# Designing a minibinder against a Helicobacter glycosyltransferase family 9 protein

Target sequence (possibly one domain of the protein): MQDLTHIAFHRCNKLGDNIVALKAFYAAKILYPHAKILIYTNTLGANLYACVPFIDEIINLDEHKALPRRSIDILIITHKMAANIDFAKRTGAKRVIMQAHLSNLFLPNFLKDFNFSVKSRLESDNILRYVRMIDKSHFDSMLPTIDFTQAKLQSAPANQRYVQQFLDSHALAHQPLIGINIFGSGQSAWNFSLDVWLELIRTLARTYPMLTFILTSRAQSPLCSVCFDEPNIIVFANNDDILNLVALTSHLAMLVSVDTGNIHMADNLGIPRVGLYLRSVLNRWAAIGFNNQSFSTKNFVDTCINKGGGIAERAEEFASLSVATGQDPNPLAPQFLTLVCEKLAQWLEICLNTPKETKGAVYENRKHQS

Starting binder: MIDLSADTKKEMFAVINDALIYLYLKHRKNKKKAAYIFKLKKQYDKLEDDENVDIDVVRKEYLKVVKYYKKNK

Predicted starting complex, target first:
Amino acid sequence: MQDLTHIAFHRCNKLGDNIVALKAFYAAKILYPHAKILIYTNTLGANLYACVPFIDEIINLDEHKALPRRSIDILIITHKMAANIDFAKRTGAKRVIMQAHLSNLFLPNFLKDFNFSVKSRLESDNILRYVRMIDKSHFDSMLPTIDFTQAKLQSAPANQRYVQQFLDSHALAHQPLIGINIFGSGQSAWNFSLDVWLELIRTLARTYPMLTFILTSRAQSPLCSVCFDEPNIIVFANNDDILNLVALTSHLAMLVSVDTGNIHMADNLGIPRVGLYLRSVLNRWAAIGFNNQSFSTKNFVDTCINKGGGIAERAEEFASLSVATGQDPNPLAPQFLTLVCEKLAQWLEICLNTPKETKGAVYENRKHQS
Amino acid sequence: MIDLSADTKKEMFAVINDALIYLYLKHRKNKKKAAYIFKLKKQYDKLEDDENVDIDVVRKEYLKVVKYYKKNK
Repeated sequence: MQDLTHIAFHRCNKLGDNIVALKAFYAAKILYPHAKILIYTNTLGANLYACVPFIDEIINLDEHKALPRRSIDILIITHKMAANIDFAKRTGAKRVIMQAHLSNLFLPNFLKDFNFSVKSRLESDNILRYVRMIDKSHFDSMLPTIDFTQAKLQSAPANQRYVQQFLDSHALAHQPLIGINIFGSGQSAWNFSLDVWLELIRTLARTYPMLTFILTSRAQSPLCSVCFDEPNIIVFANNDDILNLVALTSHLAMLVSVDTGNIHMADNLGIPRVGLYLRSVLNRWAAIGFNNQSFSTKNFVDTCINKGGGIAERAEEFASLSVATGQDPNPLAPQFLTLVCEKLAQWLEICLNTPKETKGAVYENRKHQS
Repeated sequence: MIDLSADTKKEMFAVINDALIYLYLKHRKNKKKAAYIFKLKKQYDKLEDDENVDIDVVRKEYLKVVKYYKKNK
């Protein structure tokens, strides 16, 4: 496909969903450098993508009653539902790529992905698969040359100043910064209770007085009313600007987070991360989508089929504890603490630039769950 | 083989669609089965269009489709 002028994506989802799509957006721009990359998204996506240099145009569908007219050679629909098929028809795109749906089987300008392995493949790769469908030969020949560590979010200078002023207002913010996000999307039976999280956070802060722990939250979260005696615990109560979180995350030496947008932001920005996950979603949502590894076209297809649970075999910047469906997560807090401490020890040389006073005991944690 | 497990509404909808596509591709020359597959599709489309649909309603449809898939795969 040599003469593409406009390649569009539709991605209207939550923070993590929108972040993992950046891999595909970047691949499309690298493979088709003369094409305009257009993103149809929601308000969250429009704000998130605002400073991304490889996105040429953003259309916020929450702000448009009538769809702006665009000449679109290829439209990629990333979520398979009937409403999105109707949306694709309204754009008038010359070709539409999306996962197969009974409503698109007989539409001649739709190229259908028959992907029955969605749950066993990283979501970033599920979306990247659609970019391959534009021109498989071109994609396969170029894939080894694509550096996905460059598919990064950016923030504006105002966001950088906002975060720098926050950091400057805290005496211990000059120490290496460990982010902690305890808040999941919606109701999360697999998440620790607040009291368990607070005990874990206080234990980390007391064990590592040479590190500063930044608790990320919105302005009216339960964390805003907690009194911390530990001088190296700081609450970052963000305003509603998601790019402040991007700027803050870029300052972190490590992120500890539940499975939500924050951990995918750390993945995108190359920040070491430790996650708490529901086991059944780990293969699809592990925060390893932006770690640059060269895969052959065979390895790309073959390695996107992951087994359920427990295996963090190749993501040296990512570790996770996974909770089984129906399992009470709270008794696992000591194991999660051990995992975090092991990763802090493993990364201390990088995080601390080899400080002489940080060679403490290293936790050994060989958590195994079958 | 399709992983039939699902814990969220989004996962349940994905399993329904994948199962019905697989069954359609396998049984498309059987007019009775094809008609029933599209009947199941109409029900799932109604549920998917409702952002606030109760997960228990979605689970009921999901389980019906999984049972049919296991019998006819």

All structures here are computer models, and every effect on binding is predicted from them rather than measured.

## 1. D18W

Problem: Label the D18W mutant a predicted gain, loss or neutral for binding.

Solution: Loss. Asp18, on the binder's first helix, forms a salt bridge with target Lys80 and rests against target Phe116. Tryptophan is bulky and cannot supply the charge. The mutant has no reliable modelled placement, so its contacts are unknown.

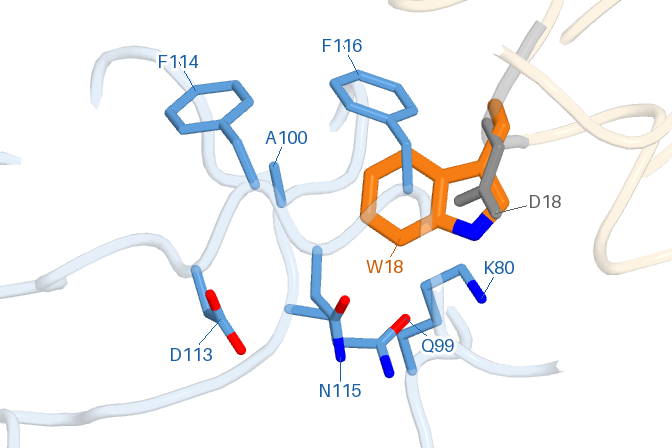
D18W near target Lys80 and Phe116, with the old side chain gray, the new one orange and target residues blue. Throughout, dashed lines are the polar contacts of just the one model drawn; the description keeps to bonds found in a majority of the models.

## 2. D18Y

Problem: Would swapping the baseline for D18Y improve predicted binding?

Solution: No, a large setback. Tyrosine offers a hydroxyl but no negative charge for target Lys80, which may be the trouble. Again, the binder cannot be positioned with confidence.

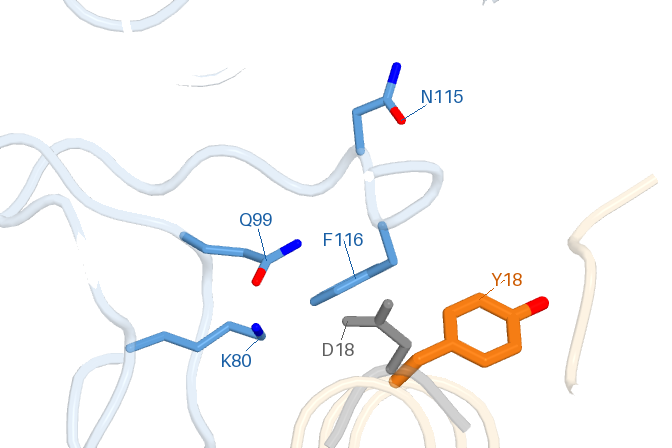
D18Y with target Lys80, Gln99 and Phe116.

## 3. E11Y

Problem: Does E11Y improve modelled binding?

Solution: No, it makes it much worse. Glu11, on the first helix, only grazes target Val281, and the mutant's placement is uncertain. So faint a contact does not explain the drop.

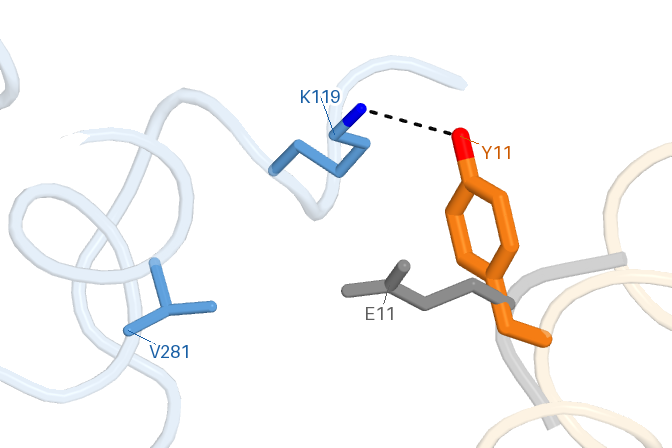
E11Y with target Lys119 and Val281.

## 4. D18I

Problem: Does D18I reduce the binder's predicted affinity?

Solution: Yes, sharply, and no dependable binding arrangement emerges. Isoleucine might suit target Phe116, but it cannot pair with Lys80. With aromatic and aliphatic replacements both faring poorly, the salt bridge looks more valuable than extra hydrophobic surface.

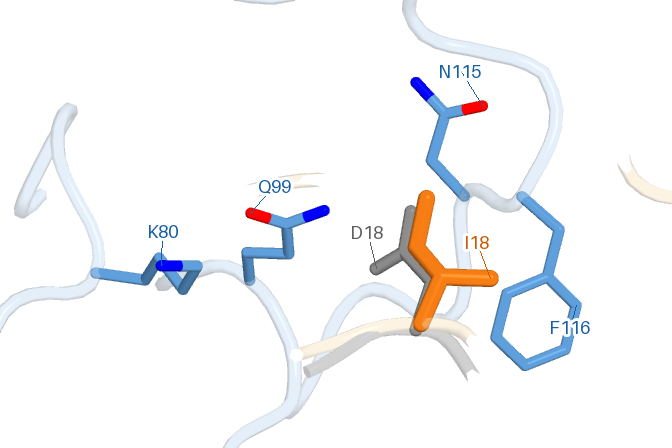
D18I with target Lys80 and Phe116.

## 5. D45H

Problem: Is D45H a predicted gain, loss or neutral?

Solution: Neutral. Asp45, on the binder's second helix, only brushes target Ala82, His101 and Ser103, whereas histidine hydrogen-bonds to Ser103. Binder Asn17 gains a hydrogen bond to the backbone of target Leu102, but binder Tyr24 and Phe38 leave that leucine, and binder Lys10 loses its bond to target Asn13. The changes seem to cancel, and Asp45 stays.

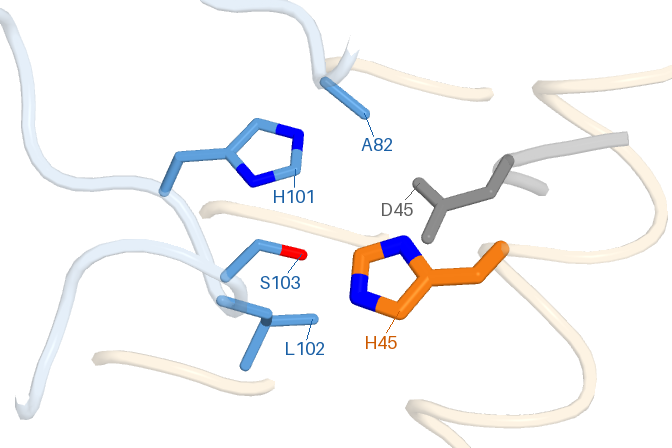
D45H with target Ala82, His101 and Ser103.

## 6. E11I

Problem: Would E11I be expected to bind better than the baseline?

Solution: No, it is a major setback, with no trustworthy placement on the target. Like tyrosine, isoleucine removes a negative charge. That charge may matter, though Glu11's marginal contact with target Val281 cannot tell us why.

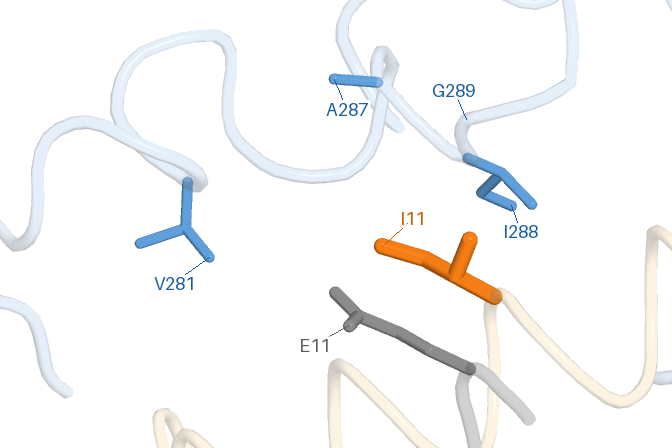
E11I with target Val281 and Ile288.

## 7. Y24S

Problem: Does Y24S improve predicted binding?

Solution: No, it makes it worse. Tyr24, on the first helix, lies against a hydrophobic patch formed by target Leu102, Leu105 and Phe106. Serine is probably too small and polar to cover it, although the mutant's position is too uncertain to check.

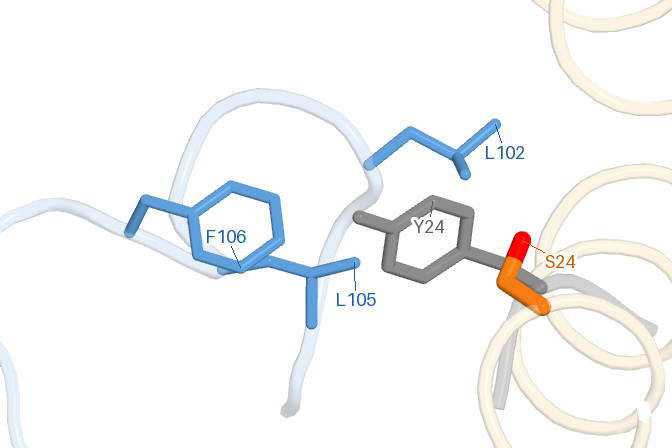
Y24S with target Leu102, Leu105 and Phe106.

## 8. Y44L

Problem: Does Y44L lower the computed affinity?

Solution: No, it leaves it about as it is. Tyr44, on the second helix, leans on target His101 and hydrogen-bonds to it, while leucine makes no lasting contact. Binder Asp45 settles against target Ala82, and binder Ile21 leaves target Phe116. The tyrosine appears dispensable, but with nothing gained, the baseline keeps it.

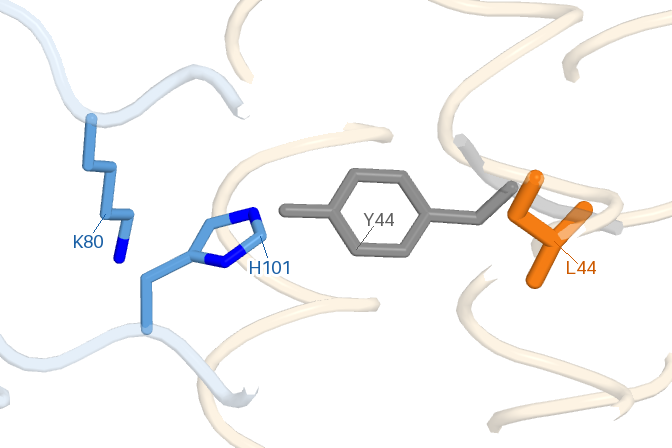
Y44L with target Lys80 and His101.

## 9. V15D

Problem: Classify V15D as a gain, loss or neutral for predicted binding.

Solution: Gain. Val15, on the first helix, has no consistent partner, but aspartate forms a salt bridge with target Lys119. That lysine trades its hydrogen bonds with binder Ser5 for a backbone hydrogen bond with binder Asp3. Turning an idle position into a charge pair likely explains the benefit, and V15D joins the baseline.

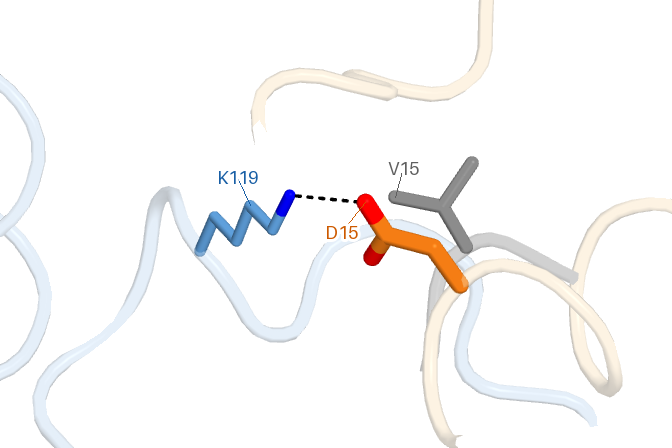
V15D with target Lys119.

## 10. K41T

Problem: Would replacing the baseline with K41T improve modelled binding?

Solution: Yes, an improvement. Lys41, on the second helix, contacts target Leu102 and Ser103 and hydrogen-bonds to the serine. Threonine keeps only Leu102.

Elsewhere, binder Asp45 now meets target Ala82 and hydrogen-bonds to His101, and binder Asp18 bonds to target Gln99. Binder Asn17 loses its bond to the backbone of target Ala100, and binder Ile21 leaves Ala100 and His101. Perhaps the shorter, uncharged side chain lets the helices seat better. K41T is carried forward.

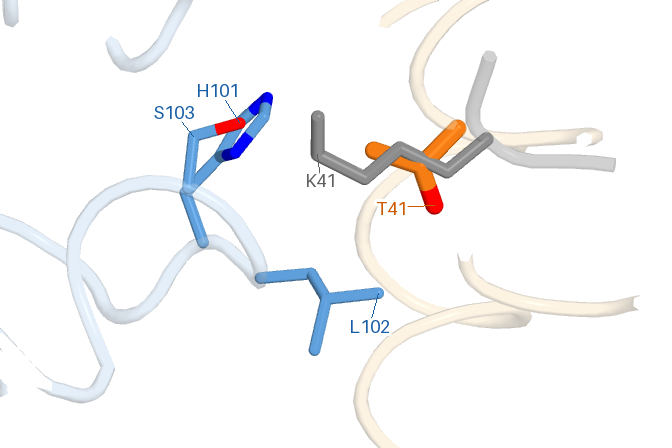
K41T with target His101, Leu102 and Ser103.

## 11. D15L

Problem: Does D15L improve computed binding?

Solution: No, it makes it far worse. Leucine still touches target Lys119 but cannot form a salt bridge. Binder Asp3 takes up that bridge in place of its backbone bond, and binder Ser5 bonds to the lysine, evidently without compensating. Binder Asp18 also loses target Gln99, and binder Ile21 loses target Leu105. Since valine also trails aspartate, charge seems to be what counts at position 15.

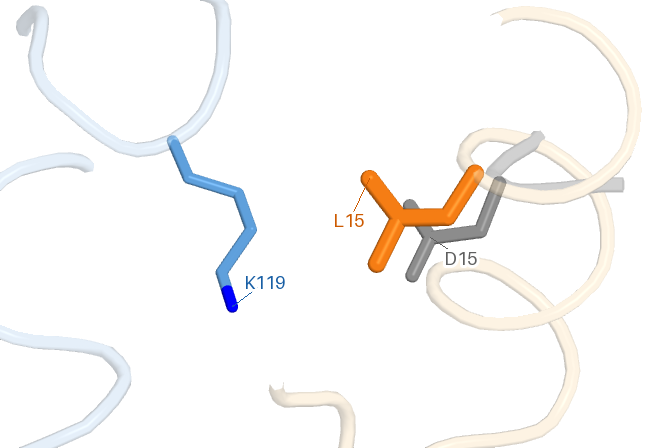
D15L with target Lys119.

## 12. D45Q

Problem: Does D45Q reduce predicted affinity?

Solution: Yes, greatly. In this baseline, Asp45 sits against target Ala82 and hydrogen-bonds to His101 and Ser103. The longer glutamine merely skims target Leu102 and Ser103. Binder Asn17 regains the backbone of target Ala100 and binder Ile21 meets target Phe114, apparently to little avail.

Why was histidine tolerated? It kept a bond to Ser103, and it replaced an aspartate that was then hardly engaged. A substitution's cost probably depends on its background.

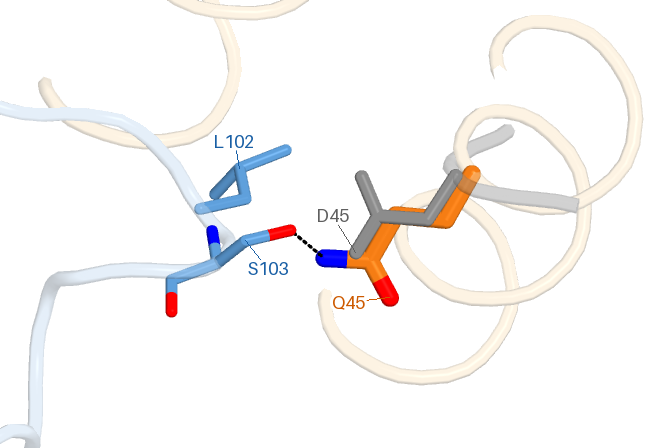
D45Q with target Leu102 and Ser103, the old binder superimposed on the new pose.

## 13. A14D

Problem: Does A14D count as a predicted gain, loss or neutral?

Solution: Gain. Ala14, on the first helix, makes only a glancing contact with target Lys80. Aspartate hydrogen-bonds to the neighbouring His79, while binder Asp18 slips off target Phe116. A short hydrogen-bond acceptor plausibly suits this polar, basic loop. A14D enters the baseline.

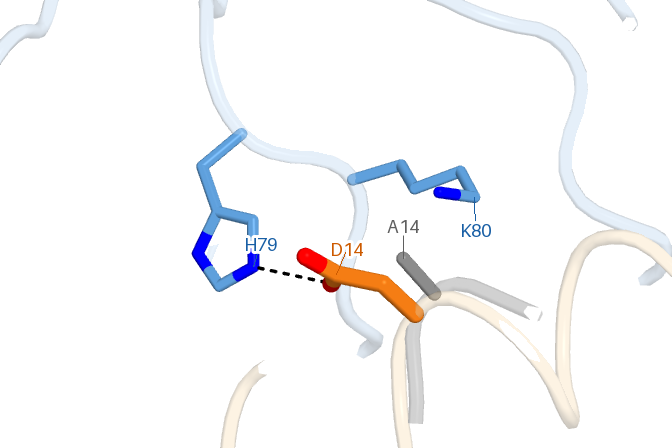
A14D with target His79 and Lys80.

## 14. D18E

Problem: Would trading the baseline for D18E improve expected binding?

Solution: No, a setback. Asp18 pairs with target Lys80 and hydrogen-bonds to Gln99, but glutamate, a methylene longer, lies against target Phe116 and Val118 instead. Binder Asp14 switches from target His79 to a salt bridge with Lys80. Binder Lys10 also leaves His79, and binder Asn17 loses its bond to target His101, although binder Asp7 gains target Thr325. Position 18 seems to need aspartate's reach as well as its charge.

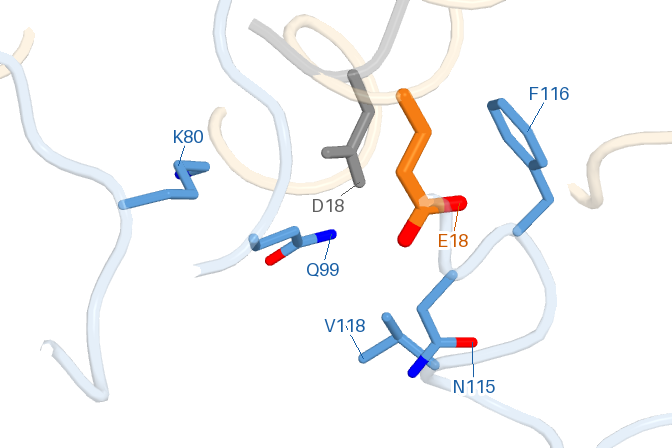
D18E with target Lys80, Gln99, Phe116 and Val118.

## 15. Y24L

Problem: Does Y24L improve predicted binding?

Solution: No, it makes it much worse. Leucine keeps target Leu102 but gives up Leu105 and Phe106. Binder Asp14 and Asn17 pick up target Lys80, and binder Ile21 picks up target Phe114, without rescuing the mutant. Together with serine, this suggests that the patch needs a broad ring, and that hydrophobicity alone is insufficient.

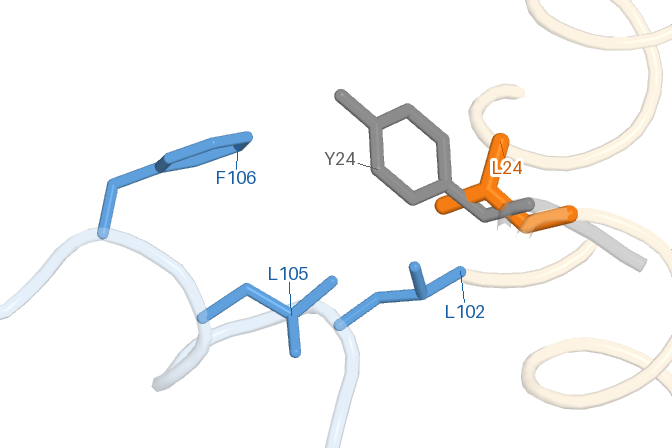
Y24L with target Leu102, Leu105 and Phe106.

## What the target wants

The best design carries A14D, V15D and K41T. It is predicted to bind far better than the start, with a confidently modelled interface.

Final binder: MIDLSADTKKEMFDDINDALIYLYLKHRKNKKKAAYIFKLTKQYDKLEDDENVDIDVVRKEYLKVVKYYKKNK

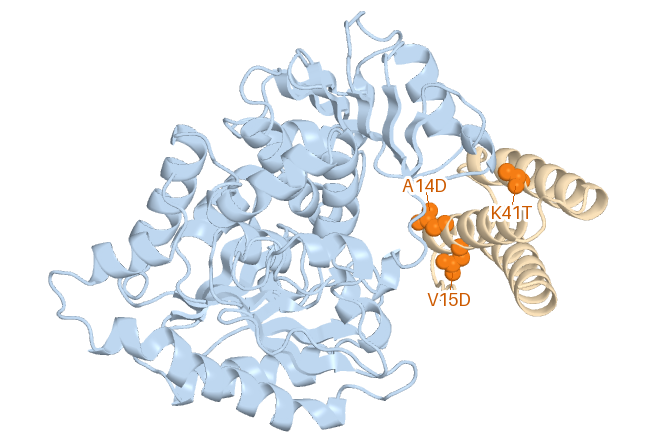
The final complex, with the target pale blue, the binder pale orange and the substituted side chains as orange spheres.

The predictions favor short acidic side chains along the binder's first helix: Asp14 for target His79, Asp15 for Lys119, and Asp18 for Lys80 and Gln99. They also favor aromatic Tyr24 over the target's Leu102, Leu105 and Phe106. Binder Ile21, Tyr22, Leu25 and Phe38 extend the hydrophobic contact across that patch and target Phe114 and Phe116, though these positions are untested.

On the second helix, the predictions prefer compact threonine to lysine at 41, with Asp45 bonding to target His101 and Ser103. Tyr44 appears less important. They argue against hydrophobic replacements at 11, 15 and 18, smaller side chains at 24, glutamate at 18, and glutamine at 45 once the aspartate there is engaged.